# Minibinder design against a BTAD domain-containing putative transcriptional regulator

Target sequence: MLLAVLLCRANGYVPVELMIDALWDGGVPKTARKNVHVYISALRKLLEDVGAGGRLVSRGSGYLLMVGDRELDALRFRSLARAGREASGHGALASAARLLKEALKLWSGPSLPELRNSRTISAEAERLDTRFIQVYEEWAEVELRLGNAREVAETIDDLMELHPQRERLRAAHMNALFQLGRQTEAFAVYEEYRQFLAGEFGLGPSPVLEAQYRSMLA

Starting binder sequence: SDDDLYSYKLGISYDPKKKTLTISIIEYNKKTGEEKVLDTVTKDLNGDKEKAAEIFDIAFRMAAAQVSGFGPRKKLKKMRKEMKKLKKL

Here is the predicted structure of the unmutated complex.
């Protein structure tokens, strides 16, 4: 468990309090801090014995595990997403689409389901799930600029159902349908979103989405 | 499905005095909280330093698989593949 907690926050500071919260679900023993120190001592000795002692860094009342980008899917995901975003910013859209799609392939389903019995781990898992949706939105936008609407239309429905409030998904869906000649369906996606916002939040769509909708009418 | 009921954990235990590393694949029942050891191996780190480092690299890859974004079956498959390599050492 301790190694998994450190890997969830790889290259980041993990206070002893977060380790306690991850190791014990509400039944925290009085000896919890002592037990964590014993676990850390054993981990440090293991790392020293295999020539990797430098991986575990003490920082105040917490610890950091040094991990290479290629050693962990979460770090590879961030690296690929950053590279794809940079490629898009330079106008290299084919490279951007490939890199963002490679990042998306590393992440399927809810993050860390077997470790979500801790509030600390559940919060990290939610942050990872949010990053996944953001990368999908970026990928879809790049694919649509390349004229590759079919794959976006084929993959977006499940995400829209899980995240009905995300305007960028709605905009991508409308664009994909419009590119495929399915204009009536694209108008319906906008109208459904407008009704959803009005019903749930008392809001209208953003000026950006409204302008997109109007451009489809012309 | 099995993905809805079971998840898979990695147990790592190190004895610094004996320099022995024990690695276990554990099936966790999400509804009952029961744990079942599916596979286990104990490796001695006292010998060749290159072998000790290789044993740790395999264990580290198994731990990394545990925290991946893949579903439980794919994680289990990857953990079992690494366990197979570990047993050959």
């Amino acid at each position: 468990m301790l190694l998994a907690v450190l890997l969830c926050r790889a290259n980041g500071y993990v206070p002893v309090e977060l380790m306690i919260d991850a190791l014990w679900d509400g039944g925290v023993p009085k000896t919890a801090r002592k037990n964590v120190h014993v676990y850390i001592s054993a981990l440090r000795k293991l790392l020293e014995d295999v020539g990797a002692g430098g991986r575990l860094v003490s920082r105040g009342s917490g610890y950091l595990l040094m991990v290479g980008d290629r050693e962990l899917d979460a770090l590879r995901f961030r690296s690929l997403a950053r590279a794809g975003r940079e490629a898009s910013g330079h106008g290299a859209l084919a490279s951007a689409a490939r890199l963002l799609k490679e990042a998306l392939k590393l992440w399927s389903g809810p993050s860390l389901p077997e470790l979500r019995n801790s509030r600390t781990i559940s919060a990290e898992a939610e942050r990872l799930d949010t990053r996944f949706i953001q990368v999908y939105e970026e990928w879809a936008e790049v694919e649509l600029r390349l004229g590759n609407a079919r794959e976006v239309a084929e993959t977006i429905d499940d995400l829209m159902e899980l995240h009905p409030q995300r305007e960028r998904l709605r905009a991508a869906h409308m664009n994909a349908l419009f590119q495929l000649g399915r204009q009536t369906e694209a108008f319906a996606v906008y109208e459904e979103y407008r009704q959803f916002l009005a019903g749930e939040f008392g809001l209208g769509p953003s000026p950006v989405l409204e302008a997109q909708y109007r451009s489809m009418l012309a | 499905s099995d993905d809805d009921l079971y998840s898979y954990k990695l147990g790592i235990s190190y004895d610094p005095k004996k320099k022995t590393l024990t690695i276990s694949i554990i099936e966790y029942n999400k509804k009952t909280g029961e744990e079942k050891v599916l596979d286990t191996v104990t490796k001695d780190l006292n010998g060749d330093k290159e072998k000790a480092a290789e044993i740790f690299d395999i264990a580290f890859r198994m731990a990394a698989a545990q925290v991946s974004g893949f579903g439980p079956r794919k994680k289990l498959k990857k953990m079992r593949k690494e366990m197979k390599k570990l047993k050959k050492l």

All structures and binding outcomes here are computed predictions, and none comes from a laboratory measurement.

## Round 1: L45W/Q66Y

L45W/Q66Y gives a far lower predicted affinity than the starting design, which remains the reference. Binder L45, in a loop, lies at the edge of target L46 and V50, while Q66 in the first helix grazes target A4 and E114. The mutant cannot be placed on the target with confidence. Large aromatic rings may crowd these margins, but either mutation could be responsible.

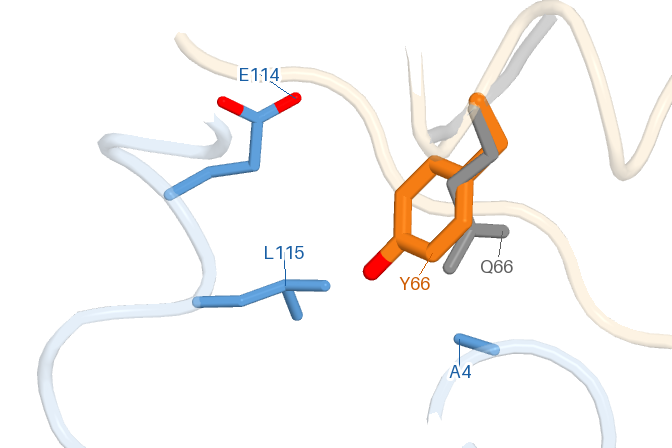
Q66Y near target A4, E114 and L115, with the old side chain in gray, the new one in orange and target residues in blue. The close-ups each come from a single predicted structure, whose polar contacts are dashed; the description keeps to bonds found in a majority of the models.

## Round 2: F70L

With F70L, predicted affinity decreases sharply, and the mutation is dropped. Binder F70 sits in the loop between the two helices and rests against target L106. Leucine stays hydrophobic but lacks the broad ring, and no reliable complex emerges. In this version of the loop, the ring may be needed to hold against L106.

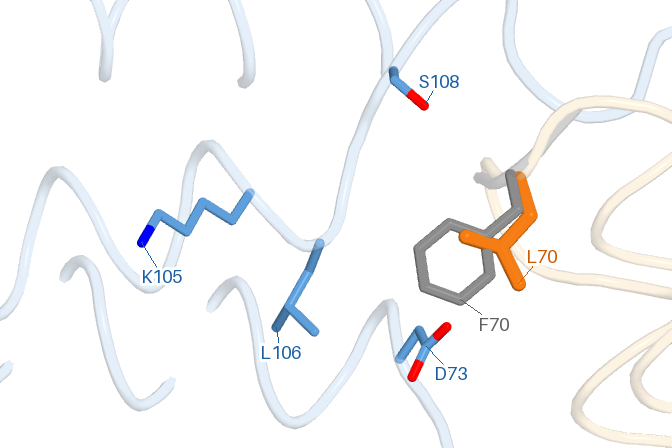
F70L, overlaid on the earlier design's pose, with target D73, K105, L106 and S108.

## Round 3: L21M/L45T/A63S/F70L

Predicted affinity is much lower for L21M/L45T/A63S/F70L, so the reference stands. In the reference, binder L21 on the second strand meets target L46, and A63 in the first helix meets target L3. Methionine is more flexible than leucine, and serine brings a hydroxyl to a nonpolar contact, while L45T alters only a marginal one. The binding mode becomes uncertain, but F70L alone already has that effect, so little can be learned about the other three.

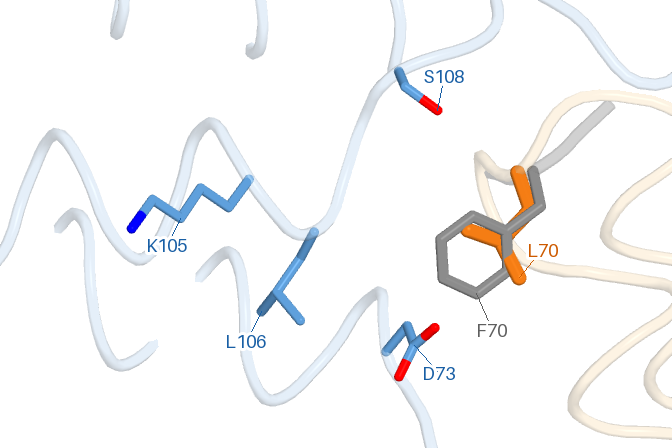
F70L beside target D73, K105, L106 and S108.

## Round 4: F56L

F56L lowers predicted affinity steeply and is not kept. From the first helix, binder F56 covers target L46, L47 and V50, a hydrophobic patch on a helix. With leucine there, the complex has no dependable arrangement. Because this is a single mutation, it suggests that hydrophobicity alone is insufficient and that the patch needs the size or flat face of the ring.

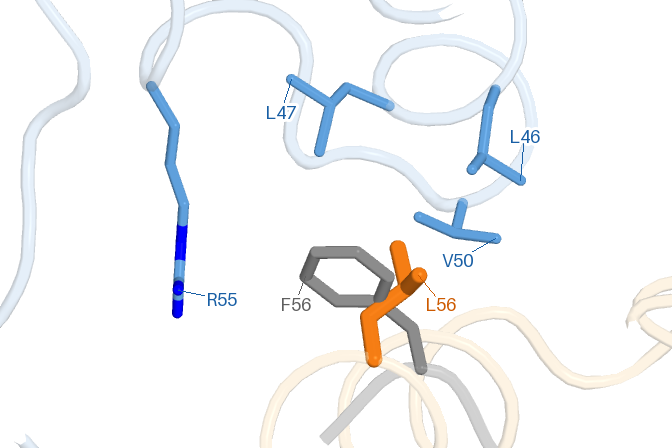
F56L with target L46, L47, V50 and R55.

## Round 5: A52E/A64T/V67I/F70Y

A52E/A64T/V67I/F70Y brings a large decrease in predicted affinity and is discarded. Binder V67 nestles among target A4, L7, C8 and L112, where isoleucine's extra carbon might not fit. Binder A52 skirts target V50, and A64 skirts target L7, E71 and L72; both become larger and more polar. Tyrosine adds a hydroxyl to the ring that rests on target L106. With no trustworthy model of the complex, these possible causes cannot be separated.

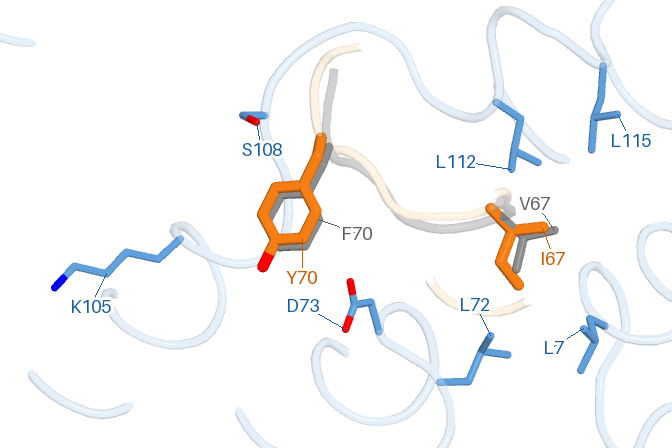
V67I and F70Y, superimposed on the earlier design's pose, with target L7, L72, D73, K105, S108, L112 and L115.

## Round 6: T20I

Predicted affinity increases with T20I, and this design becomes the reference. Binder position 20 lies on the second strand and has no persistent contact with the target as either residue, so contacts do not explain the gain. Isoleucine suits β-strands and might steady the segment between binder K19 and L21, both of which touch the target.

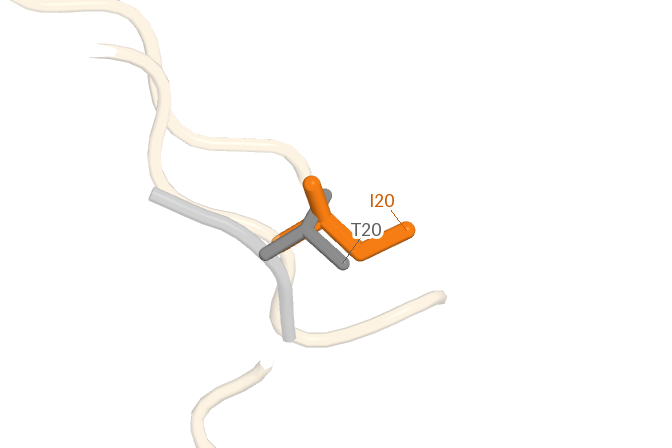
T20I, with no target residue near enough to be drawn.

## Round 7: K19A/F60W/A64I/V67T

For K19A/F60W/A64I/V67T, predicted affinity is far lower, and the T20I design remains the reference. Some contacts actually grow. Binder F60 lies against target L7, R55, V67 and E71; tryptophan also reaches target L65 and hydrogen-bonds to E71. Binder I64 settles onto target E71 and L72, and F70 gains a backbone hydrogen bond to target S108.

Other contacts shrink. Binder A19 hardly reaches target D49, which the lysine leaned on, and binder T67 keeps target L7 but gives up A4 and L112. A hydroxyl in that nonpolar pocket is a plausible cost, though no mutation is isolated. New contacts evidently do not guarantee a better prediction.

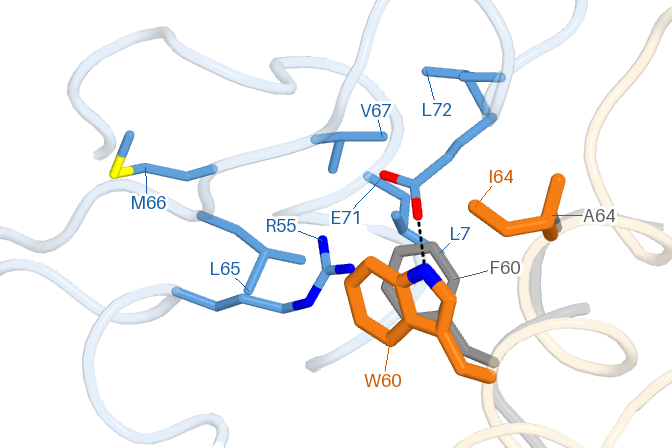
F60W and A64I with target L7, R55, L65, M66, V67, E71 and L72.

## Round 8: Y14R/P16K/K19R/G69R

Y14R/P16K/K19R/G69R decreases predicted affinity greatly and is set aside. In the reference, binder Y14 lies on target K45 and L46 and hydrogen-bonds to D49, with binder P16 on K45 and K19 on D49. Binder G69 forms a backbone hydrogen bond with target S108. The mutant has no well-defined position on the target. Losing the tyrosine ring and adding positive charge beside target K45 could both hurt, as could arginine in the loop.

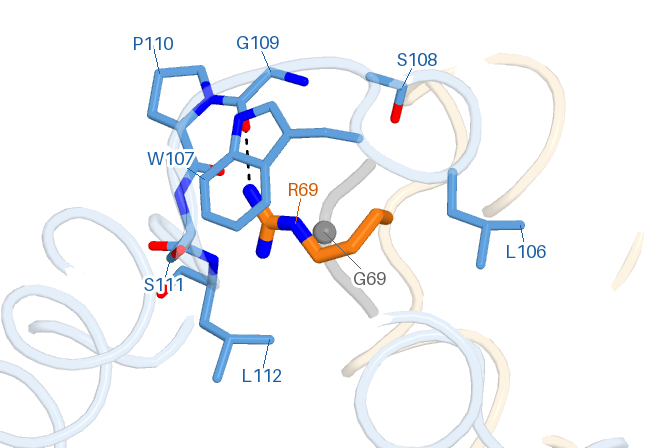
G69R with target L106, W107, S108, G109, P110, S111 and L112.

## Round 9: L10T/Q66E/G69L/P72A

L10T/Q66E/G69L/P72A raises predicted affinity, and all four mutations join T20I in the new reference. The most extensive change is at binder position 69. Glycine offered only backbone hydrogen bonding to target S108. Leucine trades this for a backbone hydrogen bond to target D73 and fits against D73, A74, F77, L106 and W107, a largely nonpolar surface well suited to it.

Binder A72, in the second helix, touches target E114 and makes a backbone hydrogen bond to it, where proline had no lasting contact. Binder E66 sits more closely on target A4, while T10 only brushes target M1, as leucine did. Binder V67 exchanges target L112 for C8. L69 is an appealing explanation, but its contribution is not tested separately.

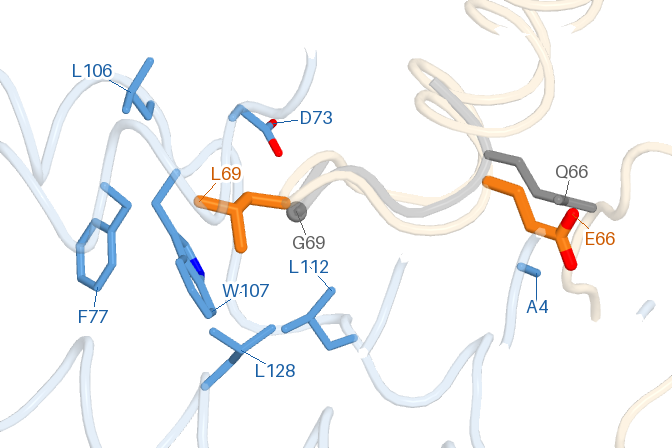
G69L and Q66E with target A4, D73, F77, L106, W107, L112 and L128.

## Round 10: K75Y

Predicted affinity is lower after K75Y, so the lysine stays. Binder K75, in the second helix, forms a salt bridge with target E114. Neutral tyrosine cannot replace that charge pair and finds no stable contact here. The backbone hydrogen bond from binder L69 to target D73 also disappears, suggesting that the effect spreads to the neighbouring loop.

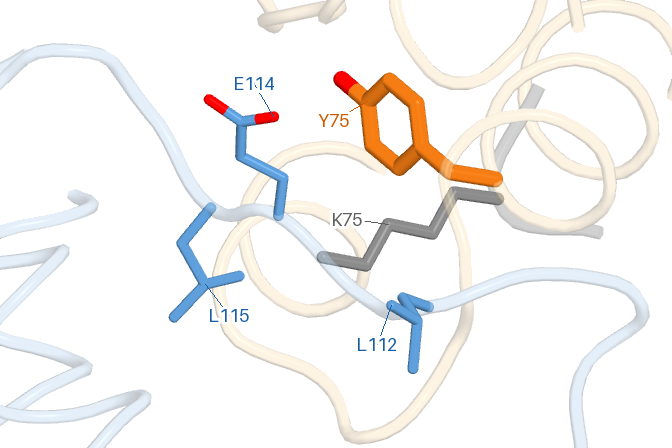
K75Y beside target L112, E114 and L115.

## Round 11: K9R

K9R leaves predicted affinity about the same and is not carried forward. Binder K9, on the first strand, touches target N117, whereas arginine touches target M1. Both side chains are long and positive, and exchanging one loop contact for another seems to matter little.

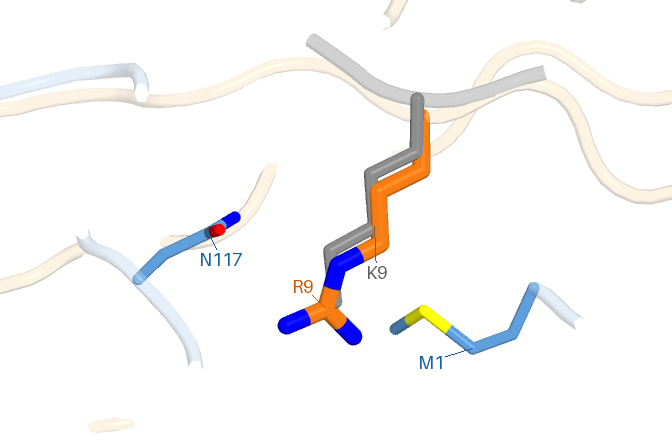
K9R with target M1 and N117.

## Round 12: Y6R/F60R

Y6R/F60R causes predicted affinity to decrease heavily, and the reference is unchanged. Binder Y6 only skims target E114, but F60 is set among target L7, R55, V67 and E71. Arginine at 60 could in principle pair with E71, yet it also brings charge against nonpolar residues and close to R55. No convincing complex is predicted. F60R is the likelier cause, although Y6R cannot be excluded.

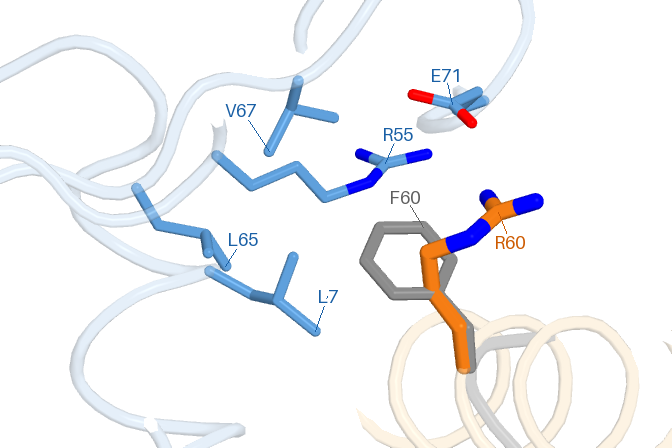
F60R, placed on the earlier design's pose, with target L7, R55, L65, V67 and E71.

## Round 13: Y6L/I12K/L21Y/K75Y

With Y6L/I12K/L21Y/K75Y, predicted affinity is much lower, and none of the mutations is retained. Binder L6 loses tyrosine's faint contact with target E114. Binder I12 lightly touches target L3 and L46; lysine presses on L3, putting a charged side chain on a hydrophobic surface. Binder Y21 still meets target L46, and Y75 now touches target E114 but cannot form the salt bridge. The decrease exceeds that of K75Y alone, so the other mutations probably add a cost.

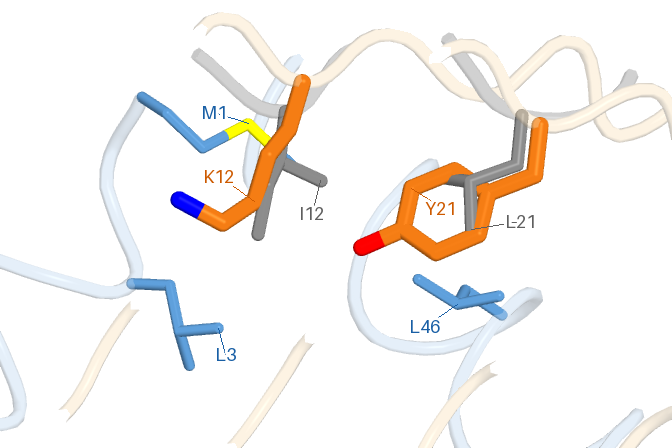
I12K and L21Y with target M1, L3 and L46.

## Round 14: Y14F/A63I

Predicted affinity decreases by a wide margin with Y14F/A63I, which is not adopted. Phenylalanine preserves the ring that binder Y14 lays on target K45 and L46 but removes the hydroxyl available to bond with D49. Isoleucine adds branched bulk where binder A63 already meets target L3. The binder's placement becomes unreliable, and a lost hydrogen bond, crowding or both could account for it.

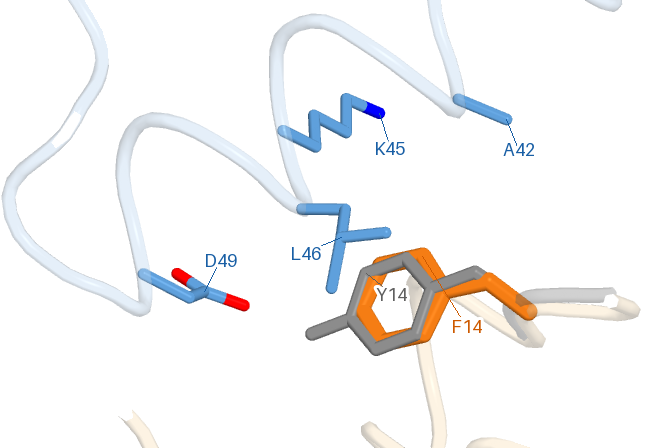
Y14F with target A42, K45, L46 and D49.

## Round 15: F70L/R80K

F70L/R80K has a higher predicted affinity and becomes the reference. Binder F70 by now only grazes target D73, L106 and S108, and leucine keeps light contact with D73 and S108. Binder position 80, in the second helix, has no consistent target contact before or after. The contacts do not explain the gain, and neither mutation can be credited alone.

The contrast with round 2 is instructive. Binder L69 now occupies the surface around target L106, which may make the ring at 70 dispensable. The effect of a mutation can depend on its neighbours.

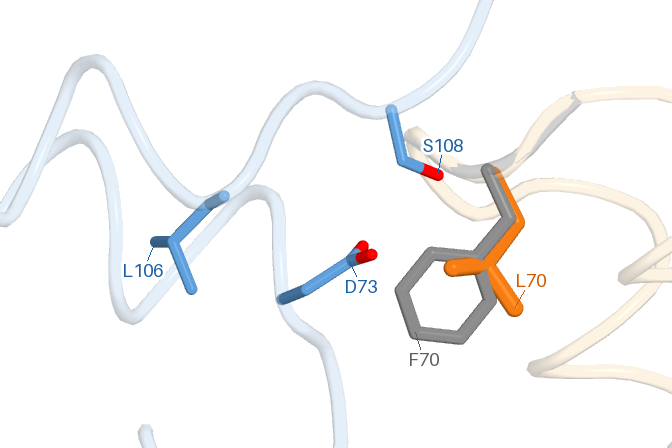
F70L next to target D73, L106 and S108.

## Round 16: L70V

Predicted affinity is essentially unchanged by L70V, so leucine is kept. Valine brushes target D73 and S108 as leucine does, along with L106, and binder K9 picks up a contact with target M1. This tolerance fits a peripheral role for position 70 in the current loop.

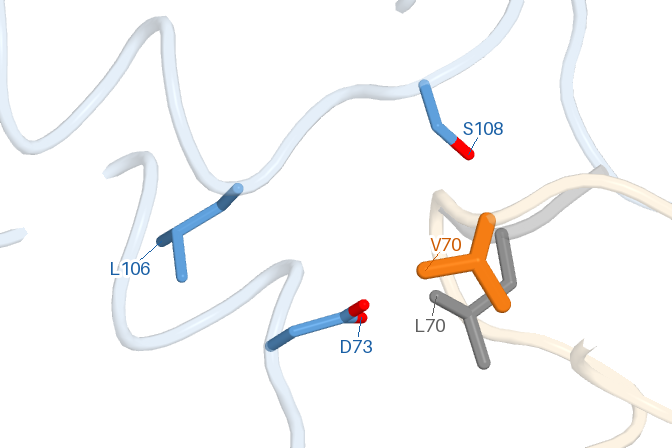
L70V next to target D73, L106 and S108.

## The resulting design

The best design is the round 15 reference, carrying L10T/T20I/Q66E/G69L/F70L/P72A/R80K. Its predicted affinity is far higher than that of the starting design, and its interface is modelled with confidence.

Final binder sequence: SDDDLYSYKTGISYDPKKKILTISIIEYNKKTGEEKVLDTVTKDLNGDKEKAAEIFDIAFRMAAAEVSLLGARKKLKKMKKEMKKLKKL

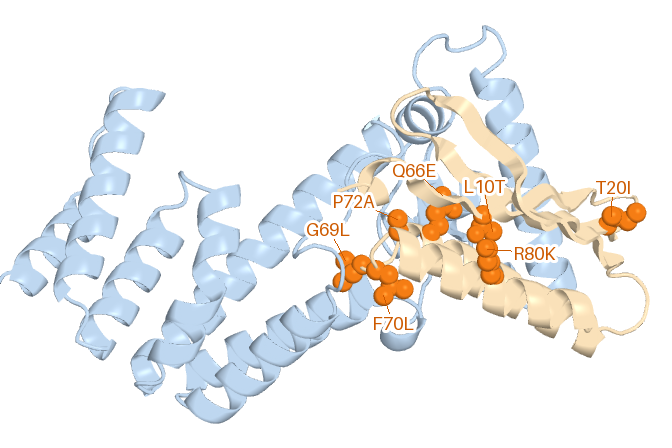
The whole final complex, with the target in pale blue, the binder in pale orange and side chains that differ from the start as orange spheres.

## What this target wants from a binder

The predictions favor a hydrophobic face on the binder's first helix: F56 over target L46, L47 and V50; F60 among target L7, R55, V67 and E71; a small A63 against target L3; and V67 against target A4, L7 and C8. The need for a ring at 56 has direct support, while the other preferences come from combined mutations.

Alongside that helix, they favor binder Y14, with its ring on target K45 and L46 and its hydrogen bond to D49, supported by P16 and L21. In the loop, they favor a nonpolar L69 against target A74, F77 and W107, with a backbone hydrogen bond to D73. In that setting, leucine or valine serves at 70. Lysine is preferred to tyrosine at binder 75, although its salt bridge with target E114 is not among the final model's contacts.

The predictions argue against shrinking F56, or shrinking F70 in the original loop. More tentatively, they disfavor charge at binder 12 or 60, polarity or extra bulk at 63 or 67, and added positive charge near target K45. Like charges remain close in the final model, with binder D4 near target E114 and binder K19 near target K45, and whether relieving them alone would increase predicted affinity is untested.